# Tuning a minibinder against a Paenibacillus monooxygenase

The target is an antibiotic biosynthesis monooxygenase from Paenibacillus.

Target sequence: MIAVTNRLRTRKGEGNHLKQRFAKPKRVHHMPGFVSLELMTSTQSEEYDEYVVRTVWQDRESFEGWVNSQQFKEGHARREKADDSIIEFKVTIYDIVHHHLPAESEESVAAATGEQS

Starting binder: GLSFIEEFLAFVASNGKYAPPFRKLLEHFKKQFKENGKNSLTFKAEDIKQLQEIFNAFAEEVGDDDDDDDDDDEFSFGAFYFAEMLFYHLAKQ

This is the structural model for those sequences.
């Protein structure tokens, strides 16, 4: 699996509109190999607010399929007004080396051990 | 058909107003990408503004209308989508 992060930094207090814009994906979540999309935010800095869109794909080929898709083209072939609130933008790709989920509950573990399915 | 990145690059190459400044930006991003271990790209406000101007000219050529802006619940920043597209293009190099 890979994670693609899109980190936006905005002028302090000017980025709340980004929460609404990422509330409901239209195209990307239907794509083959899509795993998840999260919007994360941090307001700890005094100078800027930070927004991170984290998209997880099954593999690099799935992400490439999205970027080369008609759905991507349809979502991005549009004219936009300047958003002066955005001061910096960073794209980073990560390989997800380990992905740990919550441990099974004691009841679930006992059931699996006892039944020996 | 051509991919979105291929169409964009062809548009820029055919446009004398945008080809020289974009080539300079692209060389800057190629250098940055290599120095960052081919894992990230950072766009400052001035880069975003310049890319947005070029991207808006491209969107106008491919028949983009203002109609889609009112209906969009997704990423509708041209510079943002361009950064994803550019990152992918550089990663393939």
């Amino acid at each position: 699996m890979i994670a693609v992060t899109n980190r936006l930094r905005t002028r302090k207090g000017e980025g709340n509109h980004l929460k609404q814009r990422f509330a409901k994906p239209k195209r990307v979540h239907h794509m083959p190999g899509f795993v998840s999309l999260e919007l994360m935010t941090s307001t700890q800095s005094e100078e800027y607010d930070e927004y991170v869109v984290r998209t997880v794909w099954q593999d690099r080929e799935s992400f490439e399929g999205w970027v080369n898709s008609q759905q991507f083209k349809e979502g991005h072939a549009r004219r936009e007004k300047a958003d002066d609130s955005i001061i910096e933008f960073k794209v980073t790709i990560y390989d997800i080396v380990h992905h740990h989920l919550p441990a099974e509950s004691e009841e679930s573990v006992a059931a699996a051990t006892g039944e020996q399915s | 058909g051509l991919s979105f990145i291929e169409e964009f690059l062809a548009f820029v190459a055919s446009n004398g107003k945008y080809a020289p400044p974009f080539r300079k930006l692209l060389e800057h991003f190629k250098k940055q990408f290599k120095e960052n271990g081919k894992n990230s790209l950072t766009f400052k406000a001035e880069d975003i503004k310049q890319l947005q101007e070029i991207f808006n000219a491209f969107a106008e050529e491919v028949g983009d209308d203002d109609d889609d802006d009112d209906d969009d619940d997704e990423f509708s920043f041209g510079a943002f989508y361009f950064a994803e597209m550019l990152f992918y293009h550089l990663a393939k190099q």

All structures and outcomes here are computational predictions about the interface, not measurements.

## Trial 1

The starting binder is our first parent. Its loop residue serine 76, which hydrogen-bonds to target Glu80, changes to threonine. The variant is predicted to be an equivalent binder, so the parent stays. Thr76 bonds through its backbone to target Arg21 instead, perhaps an even trade.

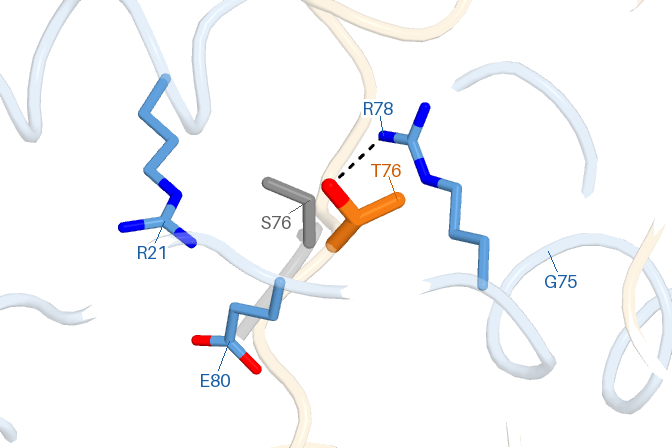
Serine 76 to threonine near target Arg21 and Glu80, with the old side chain gray, the new one orange and target residues blue. The close-ups each come from a single predicted structure, whose polar contacts are dashed; the text follows the consensus of the predictions, so the two can differ.

## Trial 2

This trial changes asparagine 39 to histidine, phenylalanine 43 to lysine and tyrosine 88 to lysine. Asn39 and Phe43 make backbone hydrogen bonds to a target strand, Phe43 rests on target Phe89, and Tyr88 covers target Phe63, Glu64 and Val67. The variant will presumably bind far more weakly, and is dropped. Its placement on the target cannot be modelled reliably. Putting charges into hydrophobic contacts is a plausible cause, though no substitution is isolated.

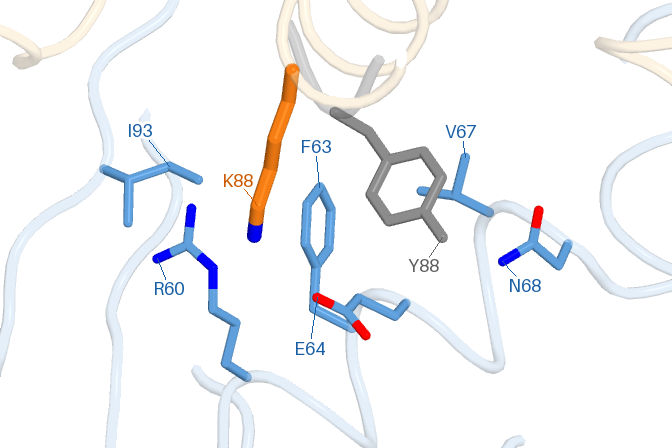
Tyrosine 88 to lysine, laid onto the parent's pose near target Phe63, Glu64 and Val67.

## Trial 3

Aspartate 73, a loop residue grazing target Lys26, changes to glycine. Modelled binding is essentially unchanged, and the parent stays. Gly73 brushes target Arg21 and Phe22; the aspartate probably contributes little in this parent.

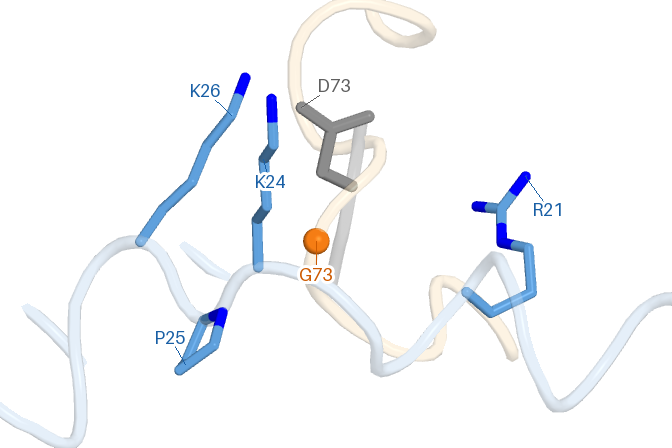
Aspartate 73 to glycine near target Arg21 and Lys26.

## Trial 4

Aspartate 65, in a loop without lasting target contact, changes to serine. The substitution is predicted to be neutral and is not kept. Ser65 is equally unengaged, which probably explains the tolerance.

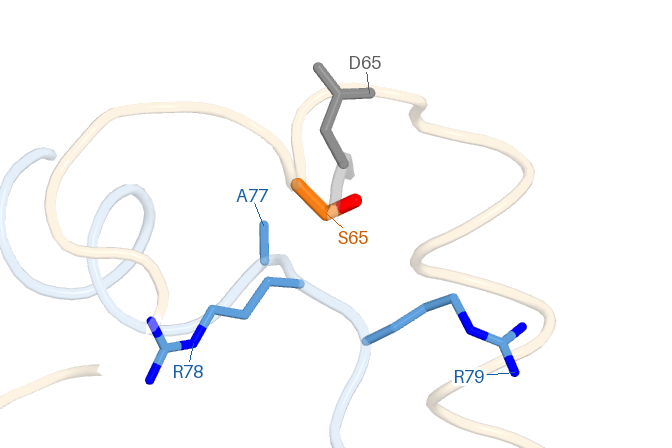
Aspartate 65 to serine, with target Arg78 and Arg79.

## Trial 5

Tyrosine 88, which lies against a target helix and hydrogen-bonds to its Asn68, changes to tryptophan. We'd expect binding on par with the parent, which stays. Trp88 loses that bond but retains the packing and reaches target Arg60, suggesting that an aromatic face matters more than the hydroxyl.

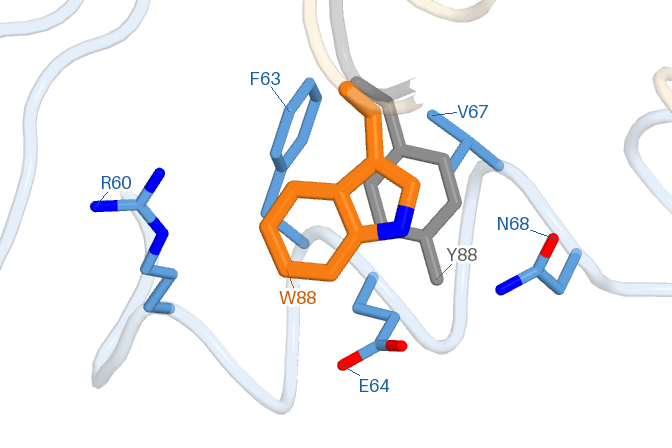
Tyrosine 88 to tryptophan near target Arg60, Phe63 and Asn68.

## Trial 6

Aspartate 72, a loop residue skimming target Lys26 and Arg78, changes to glutamate. Predicted association matches the parent's, so nothing is carried forward. Glu72 finds no stable partner, and the faint original contacts seem dispensable.

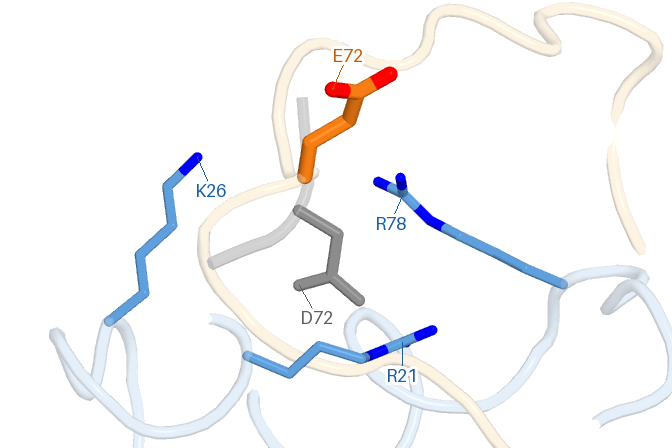
Aspartate 72 to glutamate, with target Lys26 and Arg78.

## Trial 7

Alanine 79, early in the binder's last helix and just reaching target Phe89, changes to leucine. The variant is predicted to be a far stronger binder and becomes the parent. Leu79 packs against target Phe89, and its backbone hydrogen-bonds to target Glu80. Binder Phe80 and Ala83 give up their packing on that ring, while Phe80 gains a backbone bond to target Asn6. Leucine probably fills hydrophobic space that alanine's methyl group leaves open, reseating the helix.

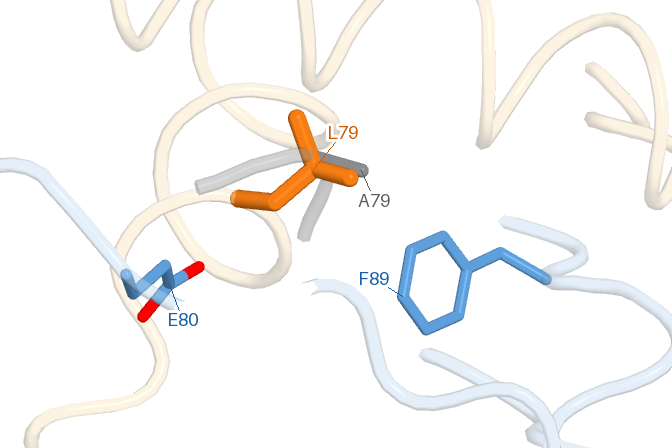
Alanine 79 to leucine near target Glu80 and Phe89.

## Trial 8

The substitutions are serine 3 to threonine, aspartate 72 to glutamate and glutamate 84 to glutamine. Ser3 grazes target Asn68, Asp72 is unengaged, and helical Glu84 lies against target Val4 and Val91. Binding is expected to be weaker, so the parent stays. Thr3 settles against target Asn68 and Gln84 shifts to target Asn6 and Phe63, while binder Phe80 loses its backbone bond. That rearrangement may be the cost, but the substitutions cannot be separated.

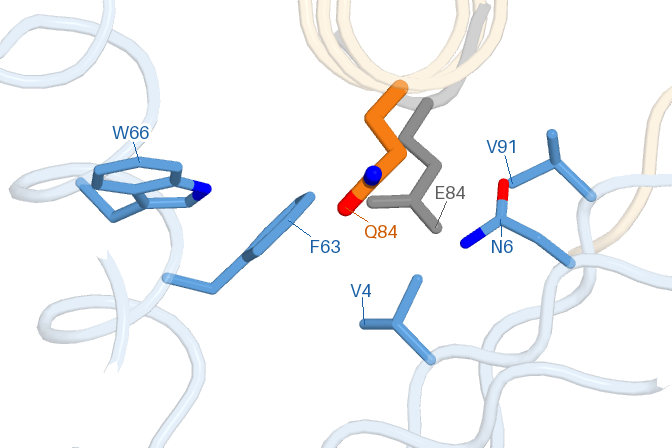
Glutamate 84 to glutamine near target Val4, Asn6, Phe63 and Val91.

## Trial 9

This trial combines leucine 2 to glutamate, glutamate 60 to lysine and aspartate 65 to serine. Leu2 brushes target Lys73, helical Glu60 forms a salt bridge with target Arg79, and Asp65 is unengaged. The variant shows reduced computed binding and is dropped. Lys60 scarcely reaches the arginine, while contacts at the other two positions are unchanged. Replacing attraction with like-charge repulsion is the likeliest explanation, though it is not tested alone.

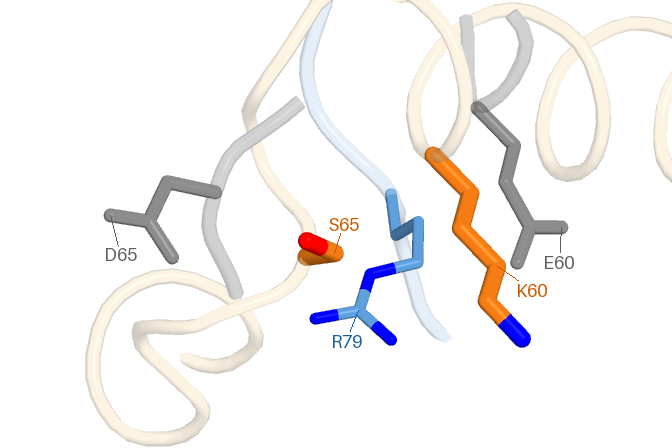
Glutamate 60 to lysine and aspartate 65 to serine, with target Arg79.

## Trial 10

Here asparagine 56 changes to glutamine, aspartate 73 to valine and phenylalanine 77 to tryptophan. Helical Asn56 bonds to the backbone of target Glu80. In the loop, Asp73 now rests on target Lys26, and Phe77 on target Arg21, Ile86 and Phe89. The combination is a predicted loss and is not kept. Gln56 loses the bond, Val73 turns to target Arg21, and Trp77 moves to target Phe22. The larger residues at 56 and 77 may fit poorly, but any of the three could contribute.

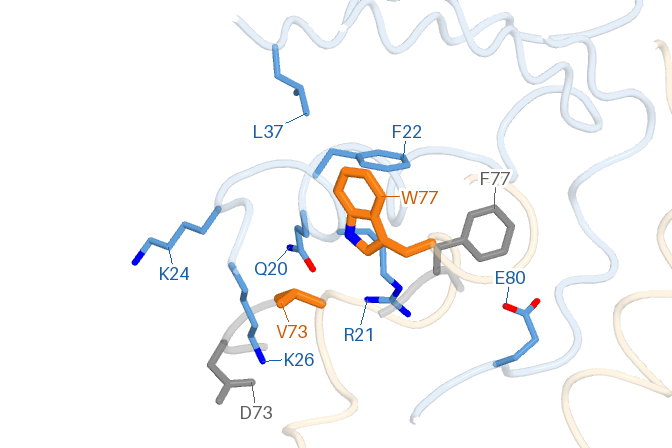
Phenylalanine 77 to tryptophan and aspartate 73 to valine near target Arg21, Phe22 and Lys26.

## Trial 11

Aspartate 66, a loop residue with no regular target partner, changes to glutamate. We'd expect weaker binding, so the parent stays. Glu66 grazes target Arg78, and contacts elsewhere are both gained and lost, offering no clear explanation.

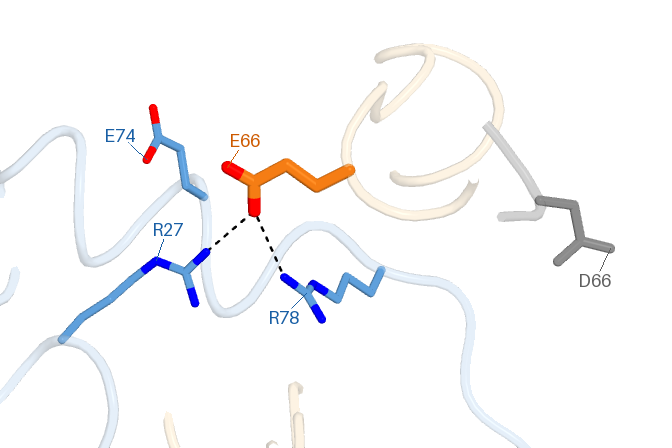
Aspartate 66 to glutamate near target Arg27 and Arg78, with the parent laid onto the new pose.

## Trial 12

The substitutions are aspartate 72 to glutamate, phenylalanine 75 to proline and phenylalanine 87 to leucine. Asp72 is unengaged, loop residue Phe75 nestles among target Phe22, Lys24, Pro25 and Leu37, and helical Phe87 covers target Val91 and Ile93. Association is predicted to be disfavored, and the variant is dropped. Leu87 retains those partners, but Pro75 packs only against target Phe22, adding a backbone bond to target His76. Lost loop packing may contribute.

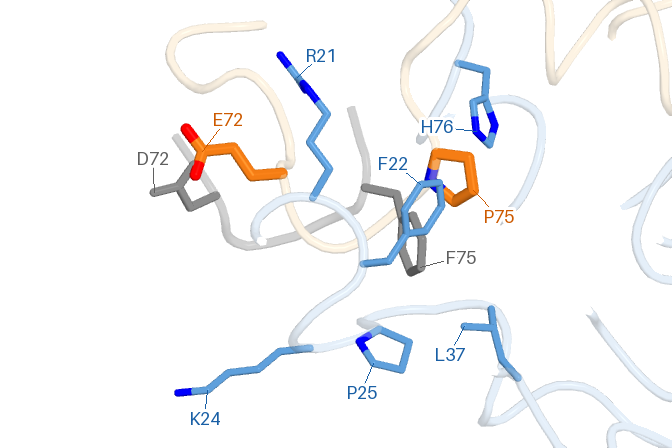
Phenylalanine 75 to proline and aspartate 72 to glutamate, with target Phe22, Pro25 and Leu37.

## Trial 13

Aspartate 73 to glycine returns, now in a parent where the aspartate leans on target Lys26. The variant is predicted to be a weaker binder and is not kept. Gly73 only skims target Arg21 and Lys24, and binder Phe75 leaves target Pro25. Unlike in trial 3, there is a real contact to lose, which may explain why the same substitution now has a cost.

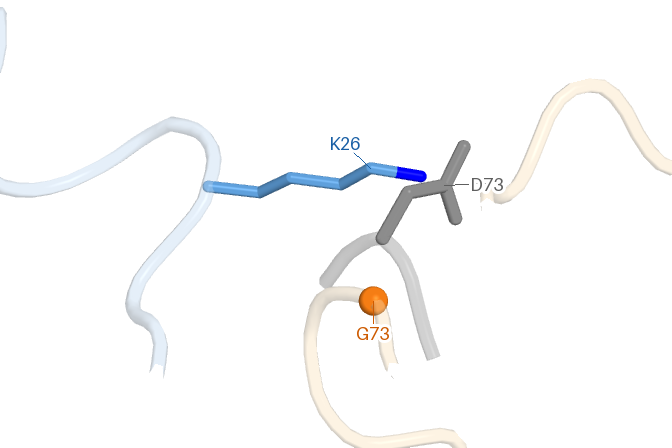
Aspartate 73 to glycine beside target Lys26.

## Trial 14

Glutamate 7, in the first helix and salt-bridged to target Lys73, changes to serine. The variant is expected to bind far more weakly, so the parent stays. Ser7 makes no lasting target contact. Short and uncharged, it cannot replace a bridge that probably anchors this helix.

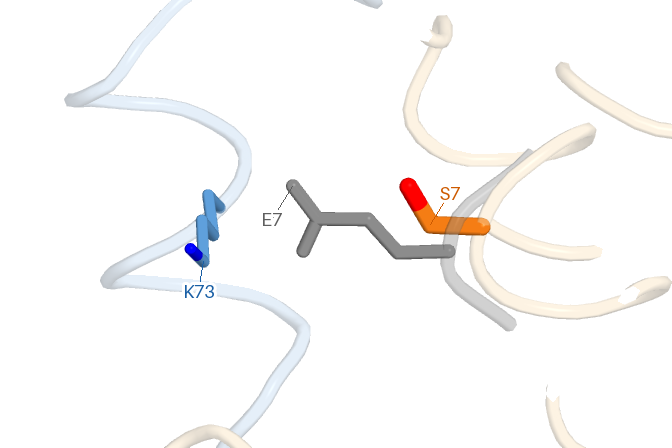
Glutamate 7 to serine beside target Lys73.

## Trial 15

Lysine 44, on the binder's strand and salt-bridged to target Glu88, changes to isoleucine. Modelled binding is about the same, and the parent stays. Ile44 only brushes target Ile87 and Glu88. This bridge seems expendable, perhaps because backbone pairing already holds the strand.

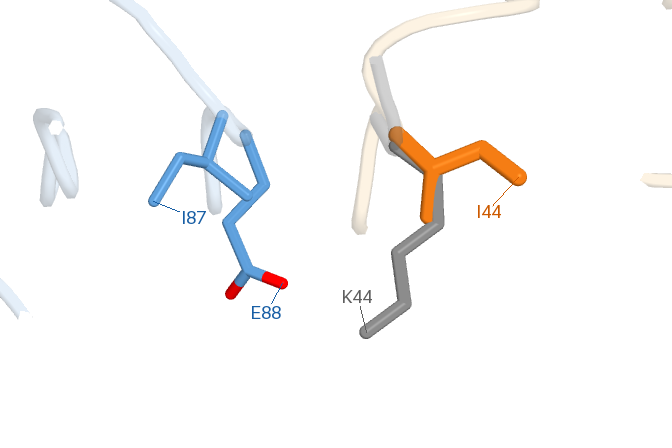
Lysine 44 to isoleucine near target Ile87 and Glu88.

## Trial 16

Phenylalanine 75 to proline now comes alone, replacing the ring that contacts target Phe22, Lys24, Pro25 and Leu37. It is a predicted loss for binding and is dropped. Pro75 merely grazes target Arg21. Proline offers less surface and constrains the backbone, either of which could account for this result and for trial 12.

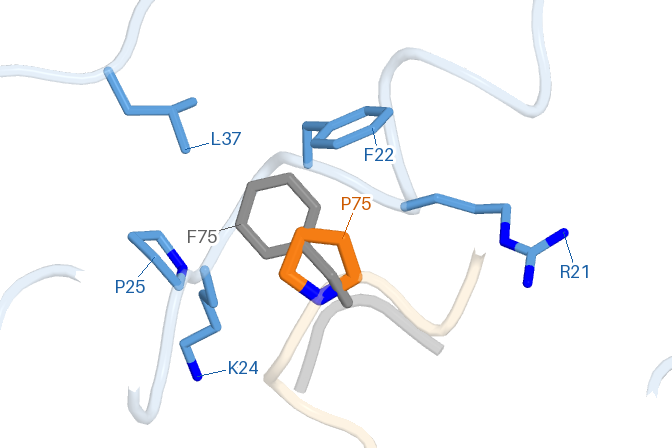
Phenylalanine 75 to proline near target Arg21, Phe22, Pro25 and Leu37.

## Trial 17

Three helical positions change: phenylalanine 55 to leucine, tyrosine 81 to tryptophan and alanine 83 to valine. Phe55 skims target His76 and Arg78, Tyr81 sits against target Trp66, Phe72 and His76, and Ala83 just reaches target Phe89 and Val91. We'd expect stronger binding, and the variant becomes the parent. Trp81 keeps the tyrosine's partners and adds target Val28 and Leu37, Val83 packs against target Phe89, and Leu55 has no lasting contact. Fuller hydrophobic packing is a reasonable explanation, although no single substitution can take the credit.

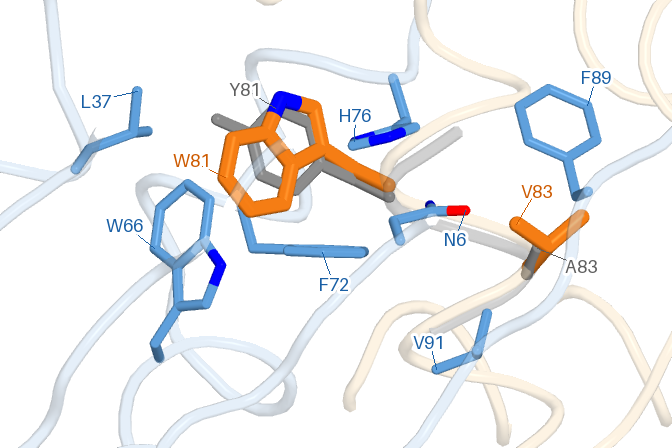
Tyrosine 81 to tryptophan and alanine 83 to valine near target Leu37, Trp66, Phe72 and Phe89.

## Trial 18

Alanine 45, which meets target Ile87 through packing and a backbone hydrogen bond, changes to tyrosine. Predicted association is on par with the parent, which stays. Tyr45 preserves both interactions and bonds to target Asp84, perhaps gaining little because water competes for such polar groups.

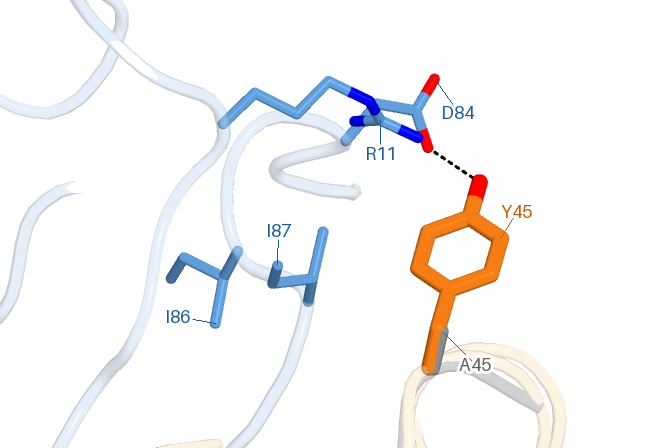
Alanine 45 to tyrosine near target Asp84 and Ile87.

## What the predictions favor

The best design comes from trial 17 and is predicted to bind far more strongly than the start. It carries phenylalanine 55 to leucine, alanine 79 to leucine, tyrosine 81 to tryptophan and alanine 83 to valine.

Final binder: GLSFIEEFLAFVASNGKYAPPFRKLLEHFKKQFKENGKNSLTFKAEDIKQLQEILNAFAEEVGDDDDDDDDDDEFSFGLFWFVEMLFYHLAKQ

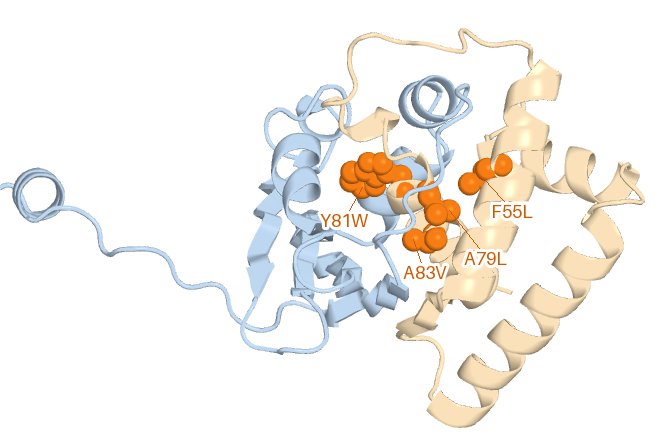
The final complex, with the target pale blue, the binder pale orange and side chains that differ from the start as orange spheres.

The predictions favor a binder whose last helix fills the target's hydrophobic surface. Leucine at 79, against target Phe89, has the clearest support; Trp81 and Val83 are supported only as a group with Leu55. Binder Phe75, Phe77 and Phe80 supply further aromatic packing, and position 88 accepts tyrosine or tryptophan.

Around this core, the binder's backbone from 39 to 45 pairs with the target strand from Ile87 to Ile93. Acidic side chains are favored at binder position 7, facing target Lys73, and probably at 60 and 73, facing target Arg79 and Lys26.

The predictions argue against serine at 7, proline at 75 and, with Leu79 present, glycine at 73 or glutamate at 66. Combined substitutions also caution, less firmly, against lysine at 43, 60 or 88, glutamine at 56 or 84, and tryptophan at 77.